A minibinder against a DUF402 domain-containing protein

The starting design was a 64-residue minibinder that laid one strand alongside a strand of its target, a DUF402 domain-containing protein from Bacillales, and rested two helices on the adjoining surface. All structures and binding effects described here were computed, and none was measured in a laboratory.

Target sequence: MKVKEPLITQYGDKEVCIVDNGYMWLQHFPFGKNHSVTTMFDANGEIVQWYIDICLENGVEDGVPWMDDLFLDIVVLPSGEILLLDEDDLEQAYKNGTISKEKYDIALNEVKEIMSQLDNDEFRLMTLTQEHKRMLENELK

Starting binder: MIKIIPKGFYNPDEPLAMILIRFKEPSPKARKKLKEYIKIFRKDGNESGISELLEKIEKQFFNN

A model of the two together, with the target as the first chain:
């Protein structure tokens, strides 16, 4: 049975295929941080994007990670382009009282911190990705 | 088929959890595993960010 349809995301004029047969996603959930990272690999092992979720917390339940999402997402493309997503969802949630000012500020402050780290090549999880992928792939064998 | 391997690797500097998801040919068994992962992943029912993409994958990647 073949993949019926690949999942393609669009960022302005760019289209990025993030799922097809042979693709892999490596997810990192650093405890005590306000983010998680999904690195997306094509069938040849080349990275097609990093997807950074902004969250209140990360956790593990019954051996499976979870996160308490705070709406904002940062996408990093292999070109070096950085995209901030869902700002209006966060603003709507704050205006509607769905999240407190404290949670709203946590989300904005984390985005600013991550953007600074990306601009300075200091976002460490992105540099660890290939080593961690190799580790987990060896466990699959 | 999707193979989900929950593996916690703690960085010496910071603890973290890691998961590798491999997207293979879709099957009813792989779809069921993805549904179960999405359910746990959304502990409090949050439907934003990567969890929304996972849900799209479950519907589009495995659609009839």
């Amino acid at each position: 049975m073949k993949v019926k349809e690949p999942l393609i995301t669009q960022y302005g004029d760019k289209e990025v295929c993030i799922v097809d047969n042979g693709y892999m996603w490596l997810q990192h959930f650093p405890f005590g941080k306000n983010h998680s990272v999904t690195t997306m690999f094509d069938a040849n092992g080349e990275i097609v994007q990093w997807y950074i979720d902004i969250c209140l917390e990360n956790g593990v339940e019954d051996g499976v990670p979870w996160m308490d999402d705070l709406f904002l997402d940062i996408v990093v493309l292999p070109s070096g382009e950085i995209l901030l997503l869902d700002e209006d969802d966060l603003e709507q949630a704050y205006k509607n009282g769905t999240i407190s000012k404290e949670k709203y500020d946590i989300a904005l402050n984390e985005v600013k911190e991550i953007m600074s780290q990306l601009d300075n090549d200091e976002f460490r999880l992105m540099t660890l990705t290939q080593e961690h992928k190799r580790m987990l792939e060896n466990e699959l064998k | 088929m999707i193979k989900i391997i929950p593996k916690g690797f703690y960085n010496p500097d910071e603890p973290l959890a890691m998961i590798l998801i491999r997207f293979k040919e879709p099957s009813p068994k792989a779809r069921k595993k993805l549904k179960e992962y999405i359910k746990i992943f959304r502990k409090d029912g949050n439907e934003s960010g990567i969890s929304e993409l996972l849900e799209k994958i479950e519907k589009q990647f495995f659609n009839n």

Binder residues Pro15, Ala17, Ile19, Ile21 and Phe23 made backbone hydrogen bonds along the target's Gly22 to Phe31. On the binder's first helix, Tyr37 hydrogen-bonded to target Gln27, and on its second, Ile50 sat against target Trp25, Thr38, Tyr51 and Asp53. Each new design added binder mutations to the running best, initially this one, and they were carried forward only if it came out ahead.

The first design had alanine in place of Leu16 and leucine in place of Phe61, and came out level in the prediction. Both smaller side chains covered less of the target: Ala16 kept Pro30 but lost His28, and Leu61 kept only Val19. These losses had no evident net cost.

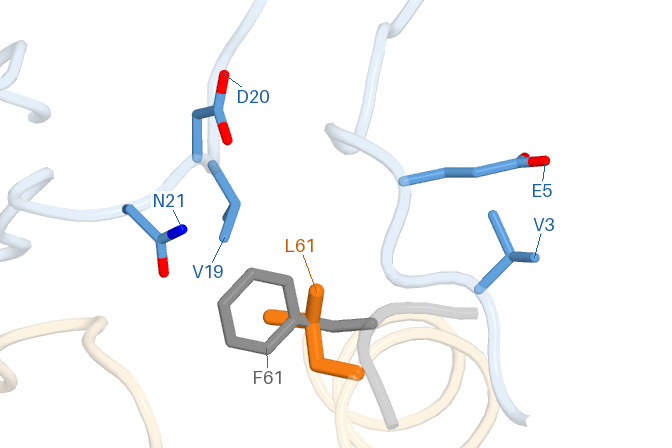
Leucine in place of Phe61 near target Val3, Val19 and Asp20, with the old side chain gray, the new one orange and target residues blue. Dashes in these pictures mark polar contacts in a single prediction; the text counts only contacts that most of the models share.

With methionine in place of Leu16 and threonine in place of Ile57, the design came out ahead and became the running best. The longer, flexible methionine held on to target His28 and Pro30 and also reached Leu125. Thr57 stayed against target Val19 while giving up Leu7 and Trp25. Either mutation could have supplied the gain.

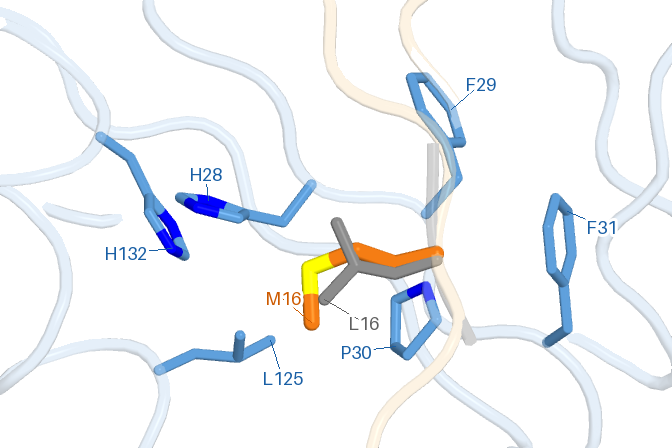
Methionine in place of Leu16, with target His28, Pro30 and Leu125.

Tyrosine in place of Gln60 and methionine in place of Asn63 left the prediction about even. The original residues only grazed the target's N-terminal stretch. Tyr60 merely brushed target Glu5 and Met63 found no lasting partner, suggesting that both positions were peripheral.

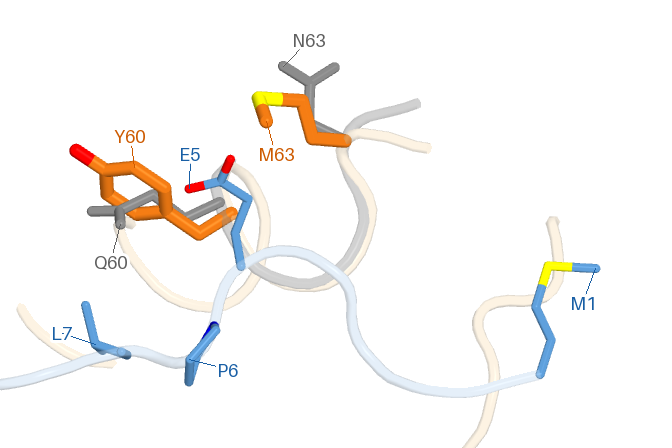
Tyrosine in place of Gln60 and methionine in place of Asn63, near target Glu5, Pro6 and Leu7.

The next design combined methionine in place of Lys3, leucine in place of Met16, valine in place of Phe41 and histidine in place of Gly49. It came out behind. Position 3 lost target Glu139 and Leu140, position 16 lost target Leu125, and the short valine no longer lay firmly against target Phe29 and Met67. His49 exchanged a backbone hydrogen bond to target Asp53 for a bond to Tyr51. The blame could not be assigned to one mutation.

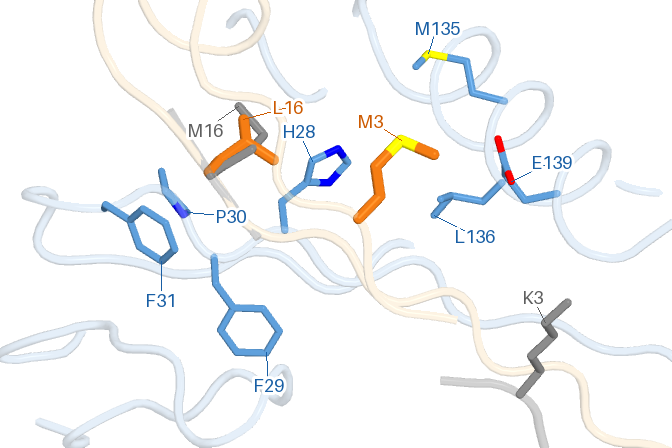
Leucine in place of Met16 and methionine in place of Lys3, with target His28, Pro30 and Glu139.

Isoleucine in place of Lys3 and glutamate in place of Ile21 put the design far behind, and it could not be placed reliably on the target. Ile21 had paired with the backbone of target Trp25, so a charge in that sheltered strand may have been costly, although Lys3's contacts were also at stake.

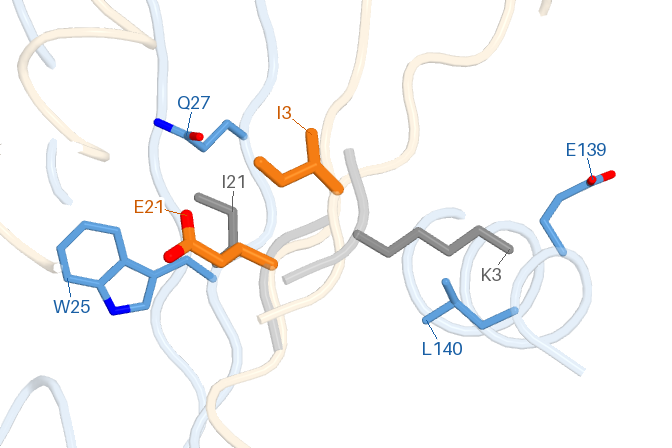
Glutamate in place of Ile21 and isoleucine in place of Lys3, with target Trp25, Gln27, Glu139 and Leu140.

A design with alanine in place of Pro6, leucine in place of Glu14, arginine in place of Glu47 and leucine in place of Ile50 came out behind. Leu14 traded a salt bridge with target Arg124 for nonpolar contact with Pro30 and Leu125. Leu50, branched differently from isoleucine, kept target Trp25 and Tyr51 but lost Thr38 and Asp53. Either loss may have mattered. Position 6 shifted from target Gly63 to Pro65, and position 47 remained marginal.

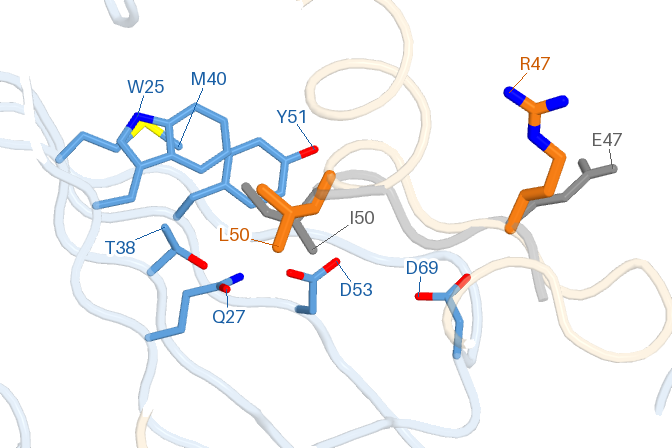
Leucine in place of Ile50 and arginine in place of Glu47, with target Trp25, Tyr51, Asp53 and Asp69.

Leucine in place of Tyr37, on its own, came out behind in the prediction. Tyrosine had hydrogen-bonded to target Gln27 and leaned on Val64, whereas leucine, shorter and without a hydroxyl, only skimmed Gln27. The site appeared to reward both reach and a polar tip.

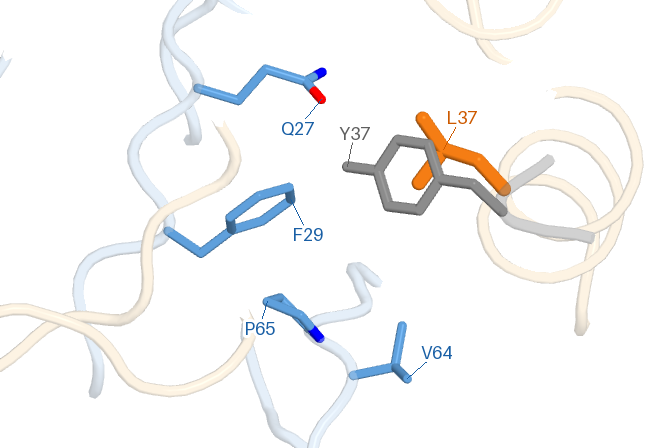
Leucine in place of Tyr37, with target Gln27 and Val64.

Restoring leucine in place of Met16 produced a near tie. Contact with target Leu125 disappeared while His28 and Pro30 stayed covered. Methionine's extra reach therefore seemed to matter little, which pointed to Thr57 as the likelier source of the earlier gain, though its contacts did not explain why.

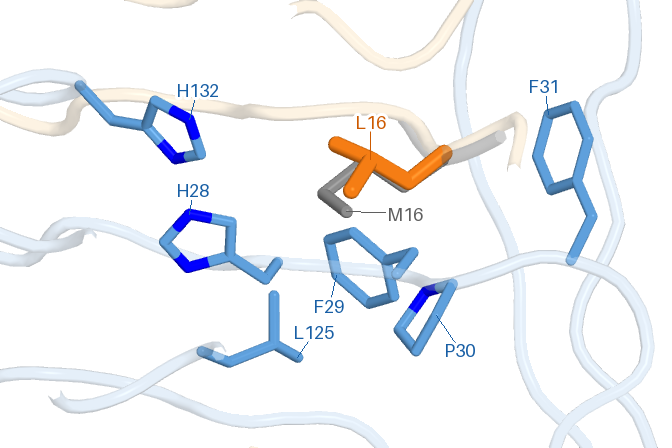
Leucine in place of Met16, with target His28, Pro30 and Leu125.

Another design carried isoleucine in place of Lys3, phenylalanine in place of Ala17, arginine in place of Ile21 and histidine in place of Ile50. It came out far behind, with no dependable binding geometry. Added bulk beside target Phe29 and Phe31, a charge in the paired strand and a polar ring against target Trp25 were all plausible causes.

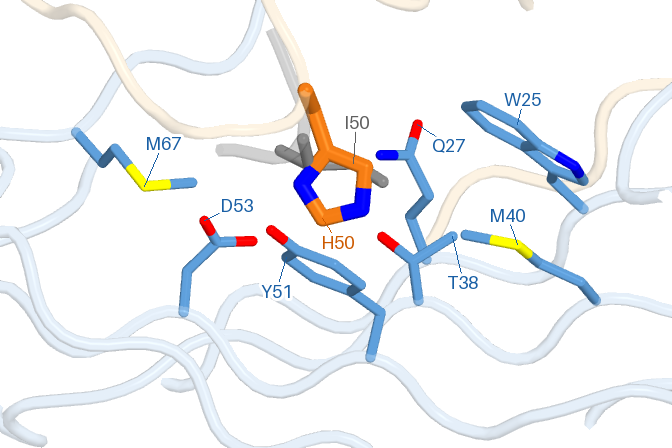
Histidine in place of Ile50, with target Trp25, Thr38, Tyr51 and Asp53.

Methionine in place of Gly49 and lysine in place of Ile50 came out far behind, leaving the binder's position uncertain. Both original residues had hydrogen-bonded through their backbones to target Asp53. A side chain at 49 may have crowded this close approach, and lysine probably suited the largely nonpolar site of Ile50 poorly.

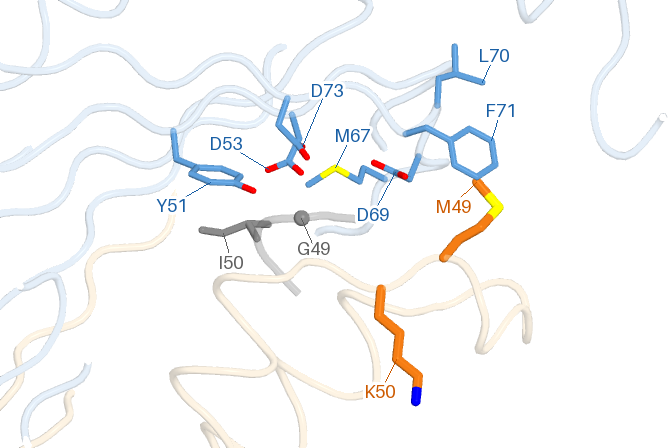
Lysine in place of Ile50 and methionine in place of Gly49, overlaid on the earlier design's pose beside target Tyr51 and Asp53.

With glutamine in place of Glu14, arginine in place of Leu20, phenylalanine in place of Pro26 and tryptophan in place of Thr57, the design fell far behind. No trustworthy complex emerged. Leu20 had nestled among target Met24, Leu26, Leu136 and Leu140, an unlikely home for a charge, but removing the salt bridge to target Arg124 or adding two large rings could also have hurt.

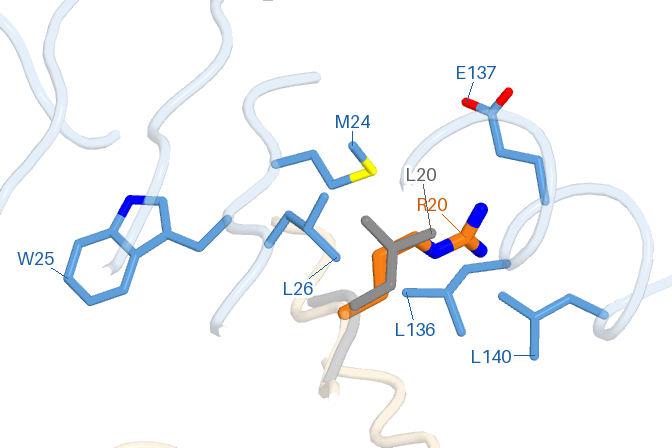
Arginine in place of Leu20, with target Met24, Leu26, Leu136 and Leu140.

Glutamine in place of Pro6, arginine in place of Lys7, alanine in place of Pro15 and leucine in place of Ile21 came out far behind, without a reliable placement. Pro6 had touched target Gly63, and positions 15 and 21 had made backbone bonds that their replacements could in principle keep. The contacts offered no clear explanation.

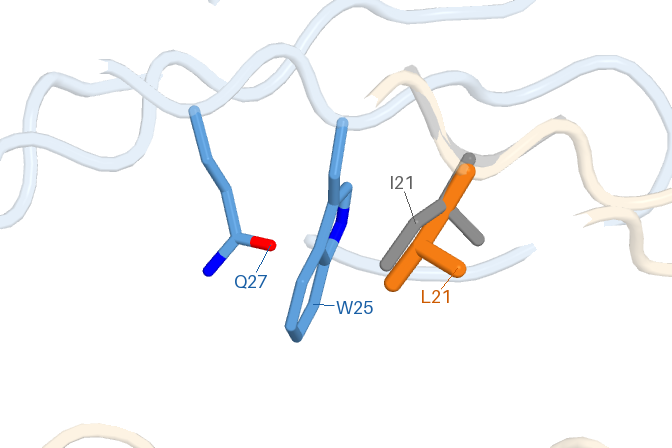
Leucine in place of Ile21, with target Trp25 and Gln27.

Aspartate in place of Pro15 came out ahead in the prediction, giving a new running best. Asp15 preserved the backbone bond to target Phe31 and also settled against that residue. Nearby, binder Gly8 and Asn11 gained hydrogen bonds to target Gly63 and His132, respectively. Removing proline's rigid ring may have let this stretch seat more closely.

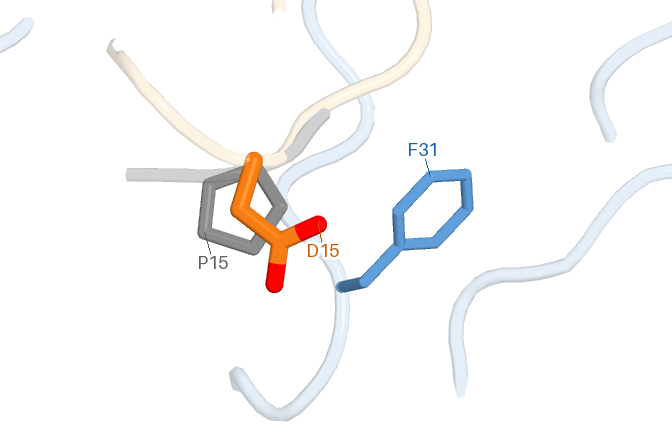
Aspartate in place of Pro15, beside target Phe31.

Arginine in place of both Ile40 and Asn46 moved the design ahead, and the pair was kept. Arg40 retained contact with target Val64 and added a hydrogen bond to the backbone of Asp62, while Arg46 moved from target Asp69 to Trp66. Long, positive side chains plausibly suited this acidic stretch, though their contributions were not separated.

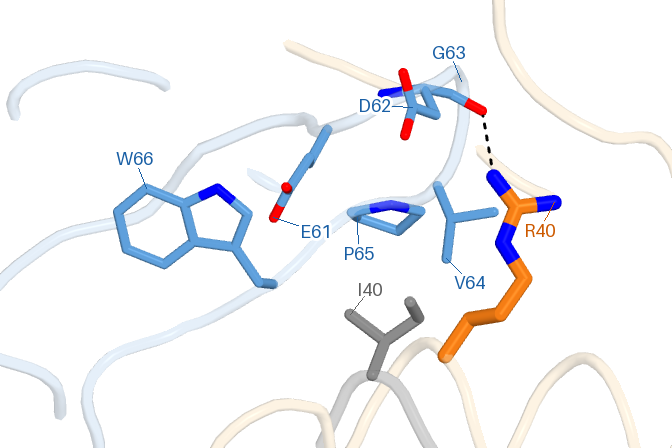
Arginine in place of Ile40, with target Glu61, Asp62 and Val64.

Glutamine in place of Ile21 and alanine in place of Glu47 came out behind. Gln21 kept the backbone pairing with target Trp25 and even added a hydrogen bond to Gln27, while position 47 lost only a faint touch on target Asp69. The new bond may not have repaid the cost of burying a polar group, and binder Arg40 also lost its bond to target Asp62.

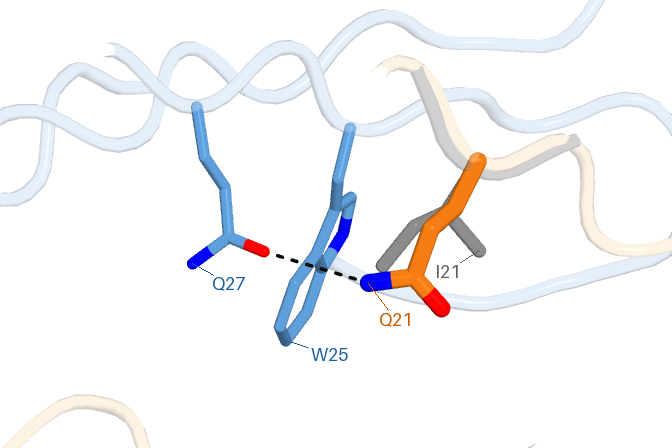
Glutamine in place of Ile21, with target Trp25 and Gln27.

Methionine in place of Leu20 and leucine in place of Phe41 came out level with the running best. Met20 occupied the same nonpolar patch but lost target Leu26. Leu41 kept target Phe29 and Met67, exchanged Pro65 for Trp66 and gained a backbone hydrogen bond with Met67. Gain and loss may have cancelled, or both may have been small.

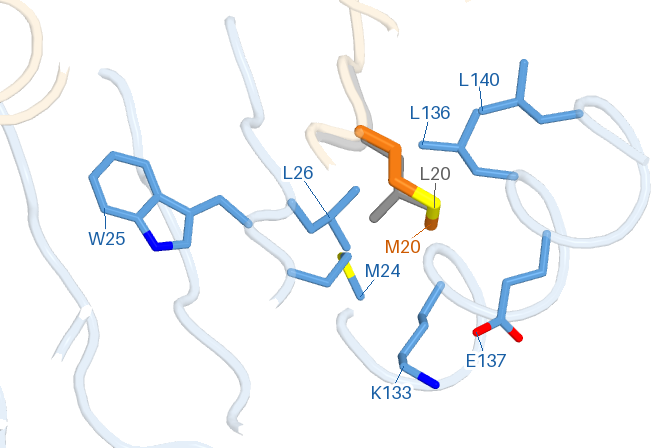
Methionine in place of Leu20, with target Met24, Leu26 and Leu136.

A design with glutamine in place of Met1, leucine in place of Phe41, arginine in place of Lys43 and tyrosine in place of Phe61 came out ahead and became the running best. Leu41 again paired with the backbone of target Met67. Tyr61 kept the ring's contacts with target Lys4, Val19 and Asp20 and hydrogen-bonded to the backbone of Asn21. Arg43 lay against target Trp66, replacing a salt bridge to Glu61, and Gln1 let go of target Leu140. The credit belonged to the set as a whole.

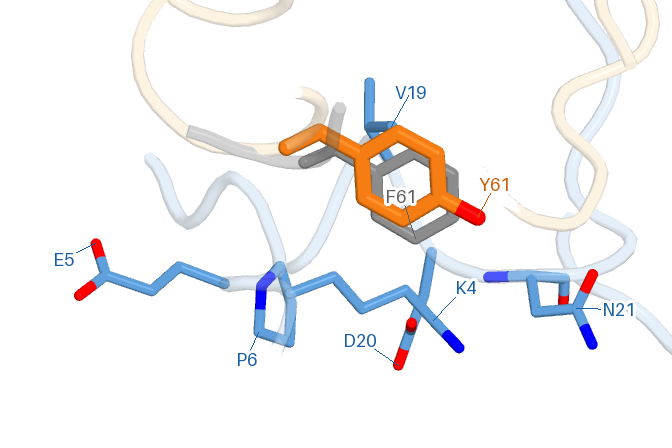
Tyrosine in place of Phe61, with target Lys4, Val19, Asp20 and Asn21.

Tyrosine in place of Leu20, arginine in place of Glu25, aspartate in place of Thr57 and glycine in place of Gln60 came out far behind, with no well-defined fit to the target. Tyrosine may have overfilled the site of Leu20, aspartate would have brought a charge against target Val19, and glycine tends to weaken helices.

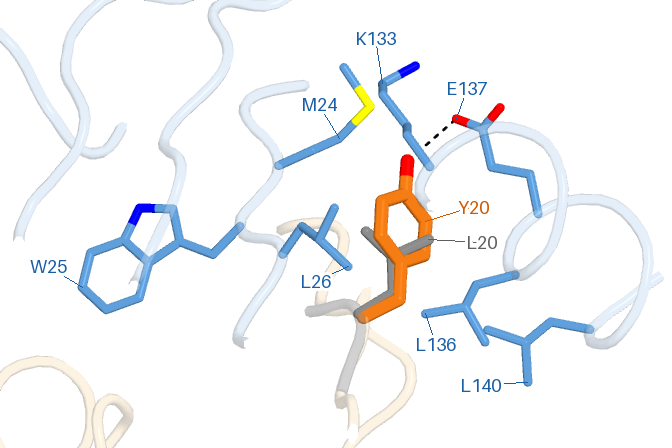
Tyrosine in place of Leu20, with target Met24, Leu26, Leu136 and Leu140.

The best design overall carried Gln1, Asp15, Met16, Arg40, Leu41, Arg43, Arg46, Thr57 and Tyr61. It came out far ahead of the start in the prediction, with a confidently modelled interface.

Final binder: QIKIIPKGFYNPDEDMAMILIRFKEPSPKARKKLKEYIKRLRRDGRESGISELLEKTEKQYFNN

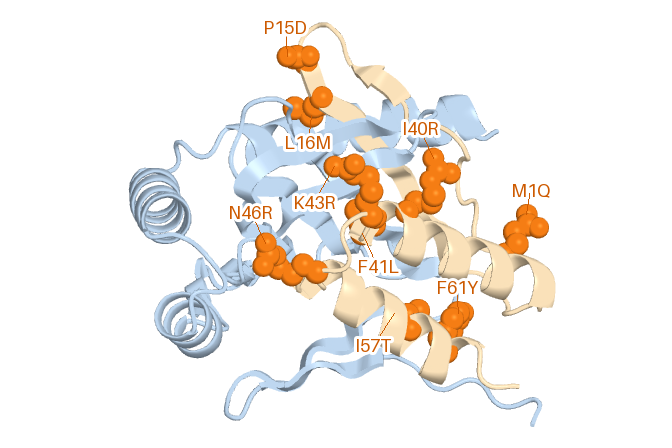
The final complex, with the target pale blue, the binder pale orange and side chains that differ from the start as orange spheres.

Against this target, the predictions favored a binder strand, residues 15 to 23, paired with the target's backbone, with aspartate over proline at 15, a medium-sized nonpolar residue at 20 and isoleucine at 21. They also favored keeping Tyr37 against target Gln27, and Gly49 and Ile50 beside target Asp53. Gains accompanied arginines at 40, 43 and 46 and leucine at 41, facing the target's acidic Glu61 to Asp69 stretch, as well as threonine at 57 and tyrosine at 61, near target Val19. Binder positions 16, 60 and 63 were tolerant. The changes to avoid appeared to be leucine at 37, charge or a large ring at 20 or 57, and any of the tested replacements at 21, 49 or 50, although of these only the mutation at 37 was tried alone.